This notebook follows a small three-helix protein, 74 residues long, as a binder for diaminopimelate epimerase from Campylobacterota, an enzyme of bacterial lysine and cell-wall synthesis.

Target sequence: MTYTKYSASGNDFVIFHTFVEQDFSSKAIKLCNRTEGIGADGLVALVPSTEADFKWLFYNSDGSVASMCGNATRAVAHYAYNNGLANSSMKFLTQAGLIESIVEGNIVQTQMTKPKAIKEAFEQEGFTWFLIDTGVPHLVAIVDNLEKYDHDICAKMRYEYNANVNLVKVEDKKLFVRTYERGVEGETKACGTGMVACFLRCLDLNLVEEKALVYPISQEELTISKIEGKIYFKGAVKKVFTTSI
Starting binder: QNLFDRFLEYMERILTDEEMVILYEWFKGLNEEELRRVVEFMIREMGIKEVTKEQMQEVIDRLKEAVEEYRRRQ

Here is the predicted structure of the unmutated complex.
Amino acid sequence: MTYTKYSASGNDFVIFHTFVEQDFSSKAIKLCNRTEGIGADGLVALVPSTEADFKWLFYNSDGSVASMCGNATRAVAHYAYNNGLANSSMKFLTQAGLIESIVEGNIVQTQMTKPKAIKEAFEQEGFTWFLIDTGVPHLVAIVDNLEKYDHDICAKMRYEYNANVNLVKVEDKKLFVRTYERGVEGETKACGTGMVACFLRCLDLNLVEEKALVYPISQEELTISKIEGKIYFKGAVKKVFTTSI
Amino acid sequence: QNLFDRFLEYMERILTDEEMVILYEWFKGLNEEELRRVVEFMIREMGIKEVTKEQMQEVIDRLKEAVEEYRRRQ
Repeated sequence: MTYTKYSASGNDFVIFHTFVEQDFSSKAIKLCNRTEGIGADGLVALVPSTEADFKWLFYNSDGSVASMCGNATRAVAHYAYNNGLANSSMKFLTQAGLIESIVEGNIVQTQMTKPKAIKEAFEQEGFTWFLIDTGVPHLVAIVDNLEKYDHDICAKMRYEYNANVNLVKVEDKKLFVRTYERGVEGETKACGTGMVACFLRCLDLNLVEEKALVYPISQEELTISKIEGKIYFKGAVKKVFTTSI
Repeated sequence: QNLFDRFLEYMERILTDEEMVILYEWFKGLNEEELRRVVEFMIREMGIKEVTKEQMQEVIDRLKEAVEEYRRRQ
């Protein structure tokens, strides 16, 4: 069986395709293992679909079914195109329904989950917070300086609201984001759903246009756009290697 | 060698007998448009780039026959 390792914004995935839909949880545990396997955050199997170019089966490294992930969708789209399983403009079936993607070289644009505001803006811990679900819950605070990021404040907000915590600075209509990620319980280099949350909050306040460059702490350049009510996330992916086991 | 024979030979080479049964049971439940979409995915995986409408229709017609024959043997 041939497997391809992908990297997208600091997440890595083992991707393959097959004809028969099966439970691949045991394969995910084996192949995602960092010392005994290929090593990855997750495994994605692409299978035939009656309603899309393909269907994905997405697993965490522990074999559990994974949540929707914008980094995984970008990696999978590139894999499918690179292996001739779909054209550069494609649709594939996920647990969130059909996802649109466009592949141009190593850059992939993918449709994101429809956002849902959870709570009106409120004051707490010296910030104005906005709580929105962009696939997972995110708190957003707009700041004039990212040095205002405070680990203890973020940890408190994360626990109280059971949400990821984002601080965003707007400069020349560009977004600079720091994220304290739920589950990691600390700052991460990049969080795609968090950057979408920051974009949507800033767009609502007319601080950015319907297309904006976004820079996470890693300084990777990403693009978020709103087109006809749909949210798109665009960024580079990397095919790391292909191997046979 | 025609496209259907190549398709069937490829599937039998890479799939177990159990996987073939699962696949045939799935195919039996599909209408022709659904079956065409699934078969197209598999032919793309084989690396065959130029398939005429006539070749594809032959694969679908013969696959329907193979599915019925395989089911009768159950």

The structures and the verdicts below both came from a prediction model's view of the interface; nothing was measured at the bench.

In the starting model, the binder's Tyr10, Ile14 and Leu15 lay against the target's Phe19, and Leu15, Glu19, Ile22 and Leu23 against its Val20. Trp26, Leu30, Glu34 and Arg37 reached the target's Thr50. On helix 3, Phe41 sat among the target's Phe19, Val47, Pro48, Phe54 and Leu85, with Arg44 and Glu45 at the edge near Leu85. This was the first working design.

The first step combined M11I on helix 1 with R37I, V38W and R44N on helix 3. What these swaps did to binding, by prediction, was weaken it severely. Arg37 had hydrogen-bonded to the backbone of the target's Thr50, Val38 had touched Pro48, and Arg44 had lain along Gly84 to Ala86. The model found no dependable placement for the variant, so its new contacts couldn't be read. Isoleucine's inability to replace Arg37's hydrogen bond may have contributed. The working design stayed.

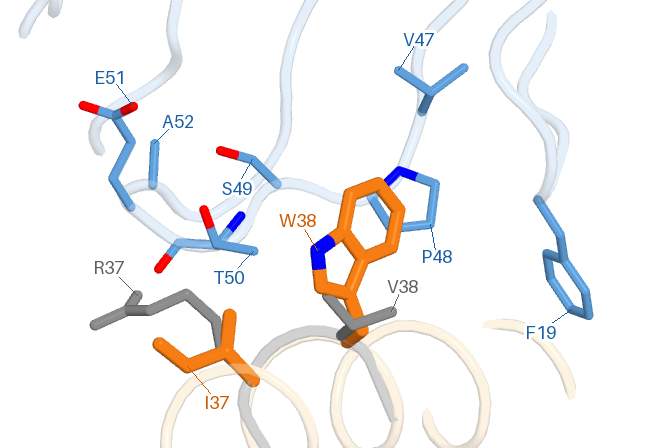
Swaps V38W and R37I (old side chains gray, new orange, target blue), laid onto the earlier pose near the target's Phe19, Val47, Pro48, Ser49, Thr50, Glu51 and Ala52. Throughout, dashed lines are the polar contacts of just the one model drawn; only those that persist from model to model count as bonds in the text.

The next step took Y10Q, E19K, L23G and F41M together. Re: this set on the binder — predicted to bind the target far more loosely. Tyr10 had covered the target's Phe19, Glu19 had hydrogen-bonded to Gln22, Leu23 had touched Val20, and Phe41 had filled the middle of the site. Again no trustworthy pose emerged. Two aromatic rings were lost at once, a plausible but unproven cause. The set was dropped.

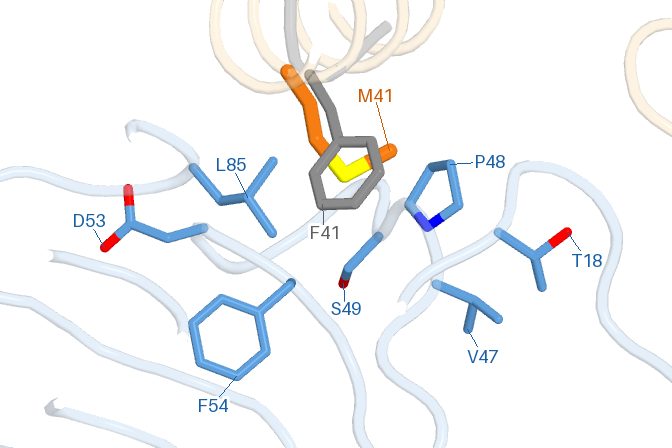
Swap F41M, laid onto the earlier pose near the target's Thr18, Val47, Pro48, Ser49, Asp53, Phe54 and Leu85.

Then came I14N, E19A, E34A and R37A. Per the model, the group probably impaired recognition of the target, and badly. Ile14 had rested on the target's Phe19, Glu19 had bonded to Gln22, and Glu34 and Arg37 had both met Thr50. The variant's placement was too uncertain to show what replaced them. Polar asparagine in place of greasy Ile14 may have suited Phe19 poorly. The working design was unchanged.

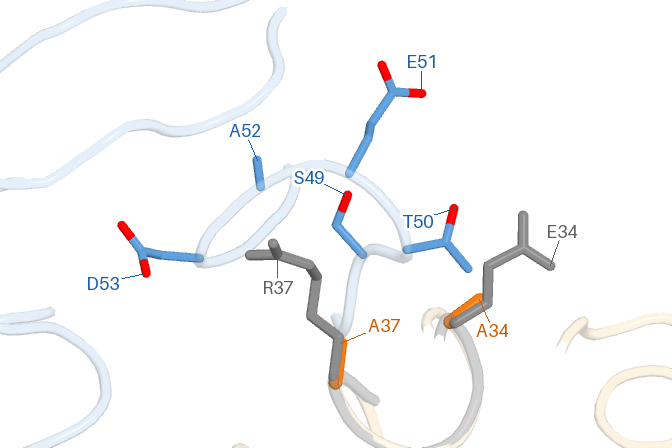
Swaps R37A and E34A, laid onto the earlier pose near the target's Ser49, Thr50, Glu51, Ala52 and Asp53.

A single swap followed, Q1M, at the loose start of the chain. The variant was scored against the working design, and its predicted binding was judged equivalent. Neither side chain held a steady contact with the target, which probably explains the result. Arg44 lost its touch on the target's Gly84, with no visible penalty. Gln1 was kept.

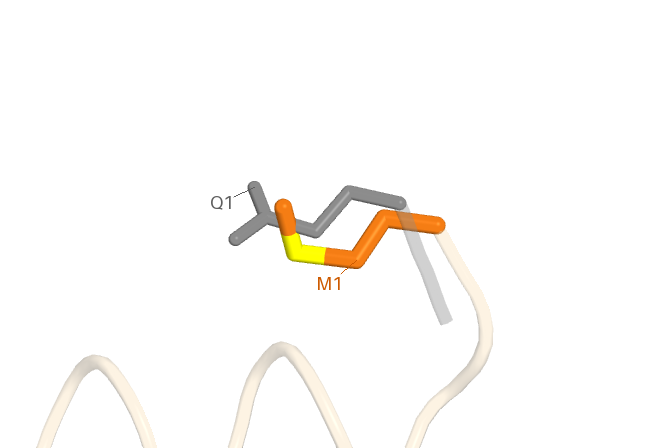
Swap Q1M, with no target residue close enough to be drawn.

The following step joined N2S near the start of the chain with R37Q, V38A and E40K on helix 3. What the set did to binding, by prediction, was strengthen it greatly. Gln37 still touched the target's Thr50, but its hydrogen bond now went to the backbone of Ala52. Ala38 only grazed Pro48 and Ser49, while the unchanged Met42 gained contact with Pro48. Positions 2 and 40 had no steady target contact before or after. The smaller Ala38 may have eased a closer fit, though nothing here separated the four swaps. All four were carried forward.

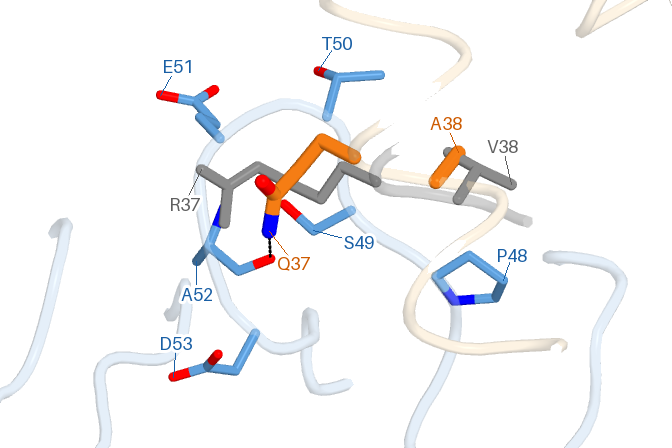
Swaps R37Q and V38A near the target's Pro48, Ser49, Thr50, Glu51, Ala52 and Asp53.

On this new working design, the step was L15S, L23Y, Q37E and M42I. Re: these swaps on the binder — expected to bind the target far more loosely. Leu15 had covered the target's Val20, Leu23 had brushed Phe19 and Val20, Gln37 had held Thr50 and Ala52, and Met42 had lain on Phe19 and Pro48. No reliable pose came back. Small, polar Ser15 probably offered Val20 less than leucine had, but the blame can't be assigned. None was kept.

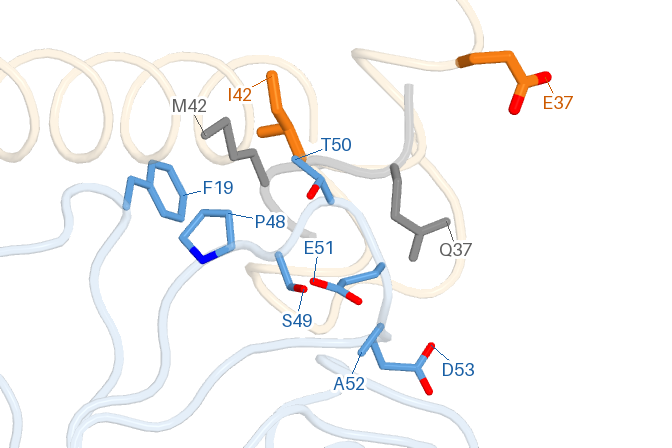
Swaps Q37E and M42I, laid onto the earlier pose near the target's Phe19, Pro48, Ser49, Thr50, Glu51, Ala52 and Asp53.

Another group came next: I14P, E19R, L30E and M42V. Per the model, it probably impaired recognition of the target, again by a wide margin. Ile14 had met the target's Phe19, Glu19 had bonded to Gln22, Leu30 had covered Thr50, and Met42 had bridged Phe19 and Pro48. The variant's own contacts stayed unknown for want of a settled pose. L30E put a charge where a nonpolar side chain had sat, one possible reason among several. The group was discarded.

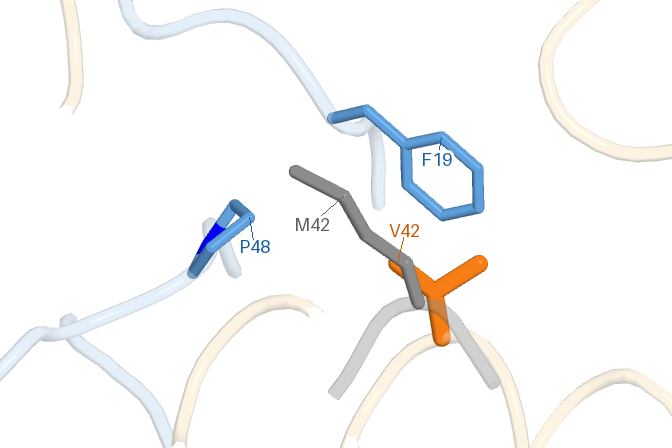
Swap M42V, laid onto the earlier pose near the target's Phe19 and Pro48.

E45A was then tried alone on helix 3. The variant was scored against the working design, and its predicted binding was judged better. Glu45 had hydrogen-bonded to the target's His17 and touched Phe19 and Leu85; Ala45 kept only Phe19. Arg44 next door gained a hydrogen bond to the backbone of Gly84. A small nonpolar residue apparently suited this spot better than a charged one, despite the lost contacts. E45A joined the working design.

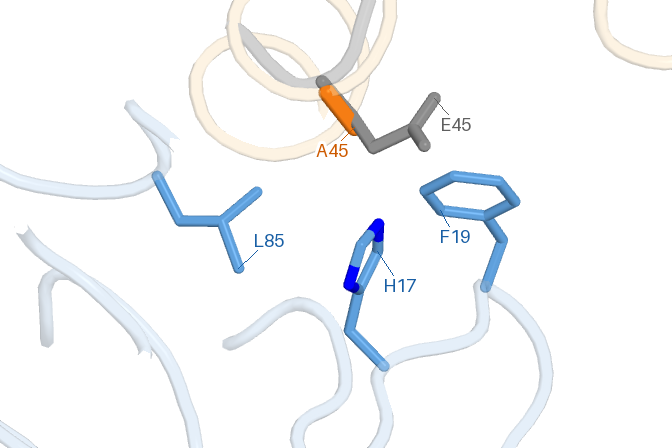
Swap E45A near the target's His17, Phe19 and Leu85.

I22T, on helix 2, was the next swap. What it did to binding, by prediction, was leave it about as it was. Both Ile22 and Thr22 packed against the target's Val20. Threonine is more polar but still carries a methyl group, which may have been enough here. Ile22 was retained.

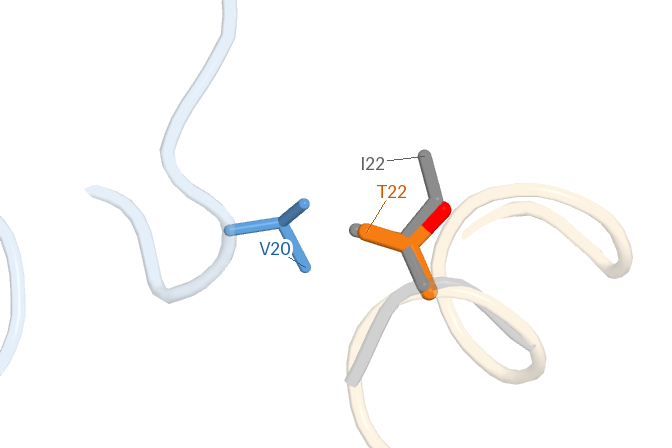
Swap I22T near the target's Val20.

The step after that combined Y10Q, L30N, Q37R and A38L. Re: this combination on the binder — predicted to bind the target far more loosely. This time the contacts could be read. Gln10 lost the target's Phe19, and Asn30 only grazed Thr50. Arg37 bonded to the backbone of Thr50 instead of Ala52, while Leu38 gained contacts with Pro48, Ser49 and Thr50. Met11 and Phe41 let go of Phe19, though Met46 reached it. Losing the aromatic ring at position 10 probably hurt, but the swaps weren't separated. The working design held.

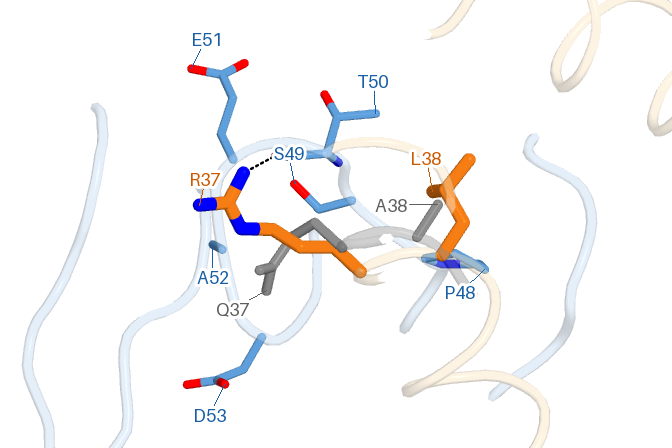
Swaps Q37R and A38L near the target's Pro48, Ser49, Thr50, Glu51, Ala52 and Asp53.

A45R returned to position 45 with a long, positive side chain. Per the model, it probably impaired recognition of the target, and strongly. Arg45 hydrogen-bonded to the target's His17 and touched Phe19 and Leu85, much as Glu45 once had. Meanwhile Phe41 lost Leu46, and Arg44 lost its bond to Gly84 and its contact with Leu85. The likely trouble was bulk and charge crowding its neighbors. Ala45 stayed.

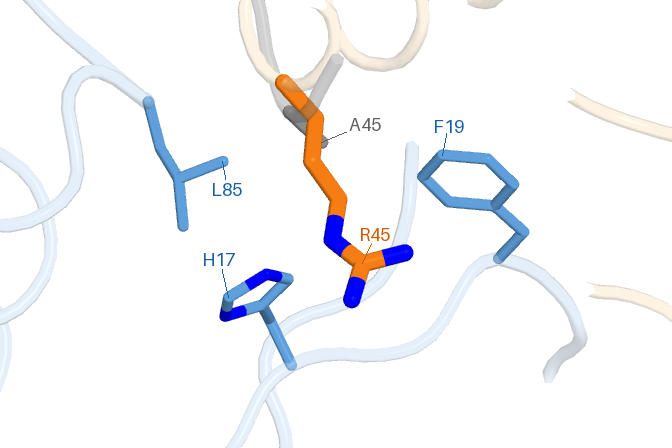
Swap A45R near the target's His17, Phe19 and Leu85.

R44A trimmed the neighboring side chain. The variant was scored against the working design, and its predicted binding was judged about equivalent. Arg44 had hydrogen-bonded to the backbones of the target's Gly84 and Leu85 and to Asn87, and touched Ala86; Ala44 kept only Leu85. Phe41 also lost Phe19. The contacts alone don't explain why so much could go at so little cost. Arg44 was kept.

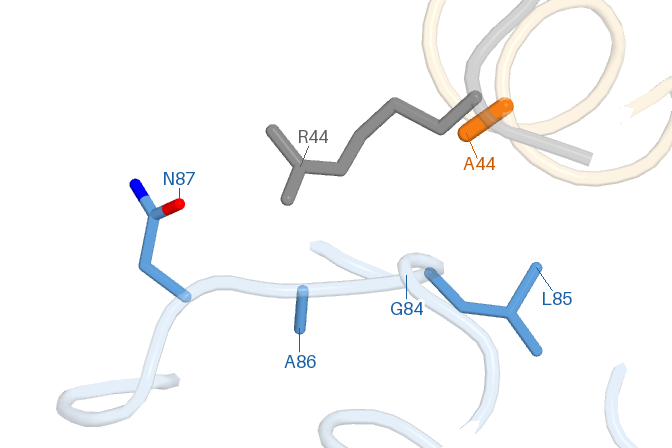
Swap R44A near the target's Gly84, Leu85, Ala86 and Asn87.

Four swaps then went in together: Y10F, L15M, W26F and M42I. What they did to binding, by prediction, was leave it roughly as is. Phe10 stayed on the target's Phe19, Met15 kept Val20 but not Phe19, Phe26 kept Thr50 but not Pro48, and Ile42 held both Phe19 and Pro48. Arg44 lost several polar contacts. Every swap kept a nonpolar or aromatic side chain, which may be why the set was tolerated. None was adopted.

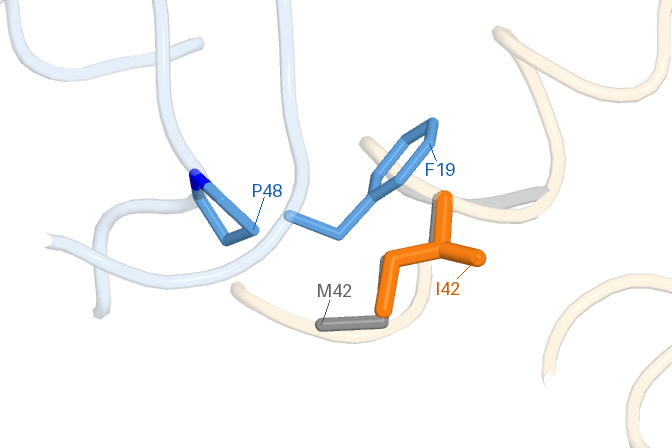
Swap M42I near the target's Phe19 and Pro48.

L23D tested helix 2 alone. Re: L23D on this binder — predicted to bind the target far more loosely. Leu23 had only brushed the target's Phe19 and Val20, yet with Asp23 the whole pose shifted. Tyr10 left Phe19 for a hydrogen bond to His17, and Leu15 lost Val20. A negative charge probably sat badly beside this nonpolar patch. Leu23 stayed.

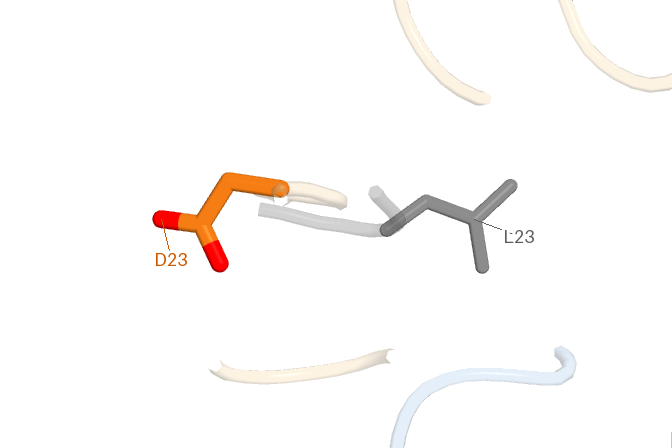
Swap L23D, with the old binder laid onto the new pose and no target residue close enough to be drawn.

E34A shortened a helix 3 side chain. Per the model, it probably left recognition of the target nearly intact. Glu34 and Ala34 both touched the target's Thr50, so the charge apparently added little. Glu34 was retained.

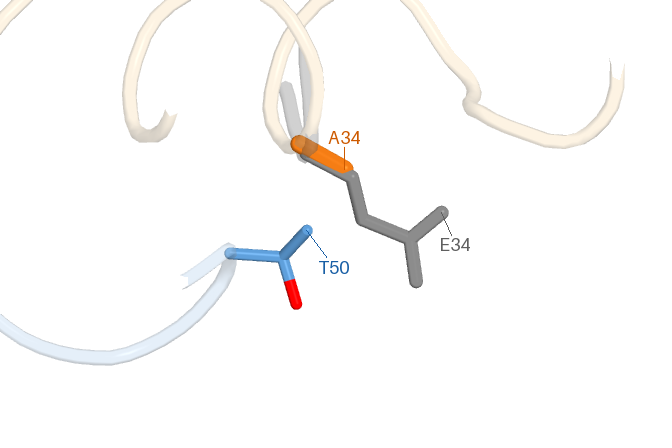
Swap E34A near the target's Thr50.

The overall best was therefore the working design carrying N2S, R37Q, V38A, E40K and E45A, predicted to bind far better than the start.

Final binder: QSLFDRFLEYMERILTDEEMVILYEWFKGLNEEELRQAVKFMIRAMGIKEVTKEQMQEVIDRLKEAVEEYRRRQ

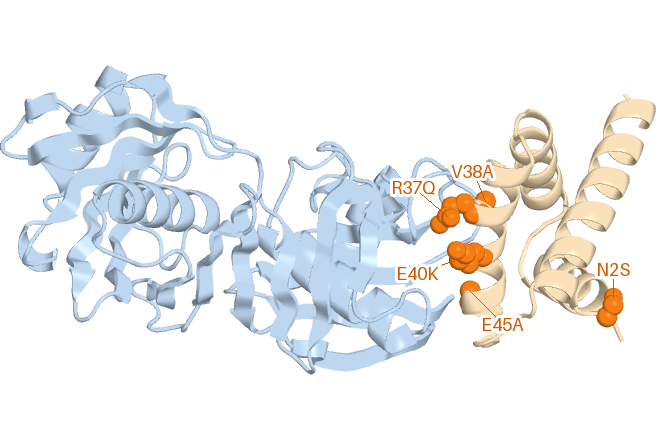
The whole final complex, target pale blue and binder pale orange, with side chains that differ from the start as orange spheres.

The predictions favor a nonpolar face against the target's Phe19, Val20 and Pro48. Position 23 should stay nonpolar: aspartate alone was costly, while glycine and tyrosine appeared only in failed groups. Position 45 wants a small residue, since alanine outranked both glutamate and arginine there, even though those two touched more of the target.

Elsewhere the advice is softer. Position 10 seems to need an aromatic ring, as phenylalanine was tolerated and glutamine came only with losing sets. Leucine or methionine at 15, tryptophan or phenylalanine at 26, and methionine or isoleucine at 42 all look workable. Phe41 is worth keeping for its central place, as are Ile14, Leu30 and Glu19, though their replacements were never tested alone. Gln37 and Ala38 arrived in a strongly favored set, so their separate worth is unknown.

Threonine at 22 and alanine at 34 or 44 cost little, so those positions offer room to vary. Above all, the predictions warn against placing charge beside the Phe19 and Val20 patch, and against judging a swap by how many contacts it gains.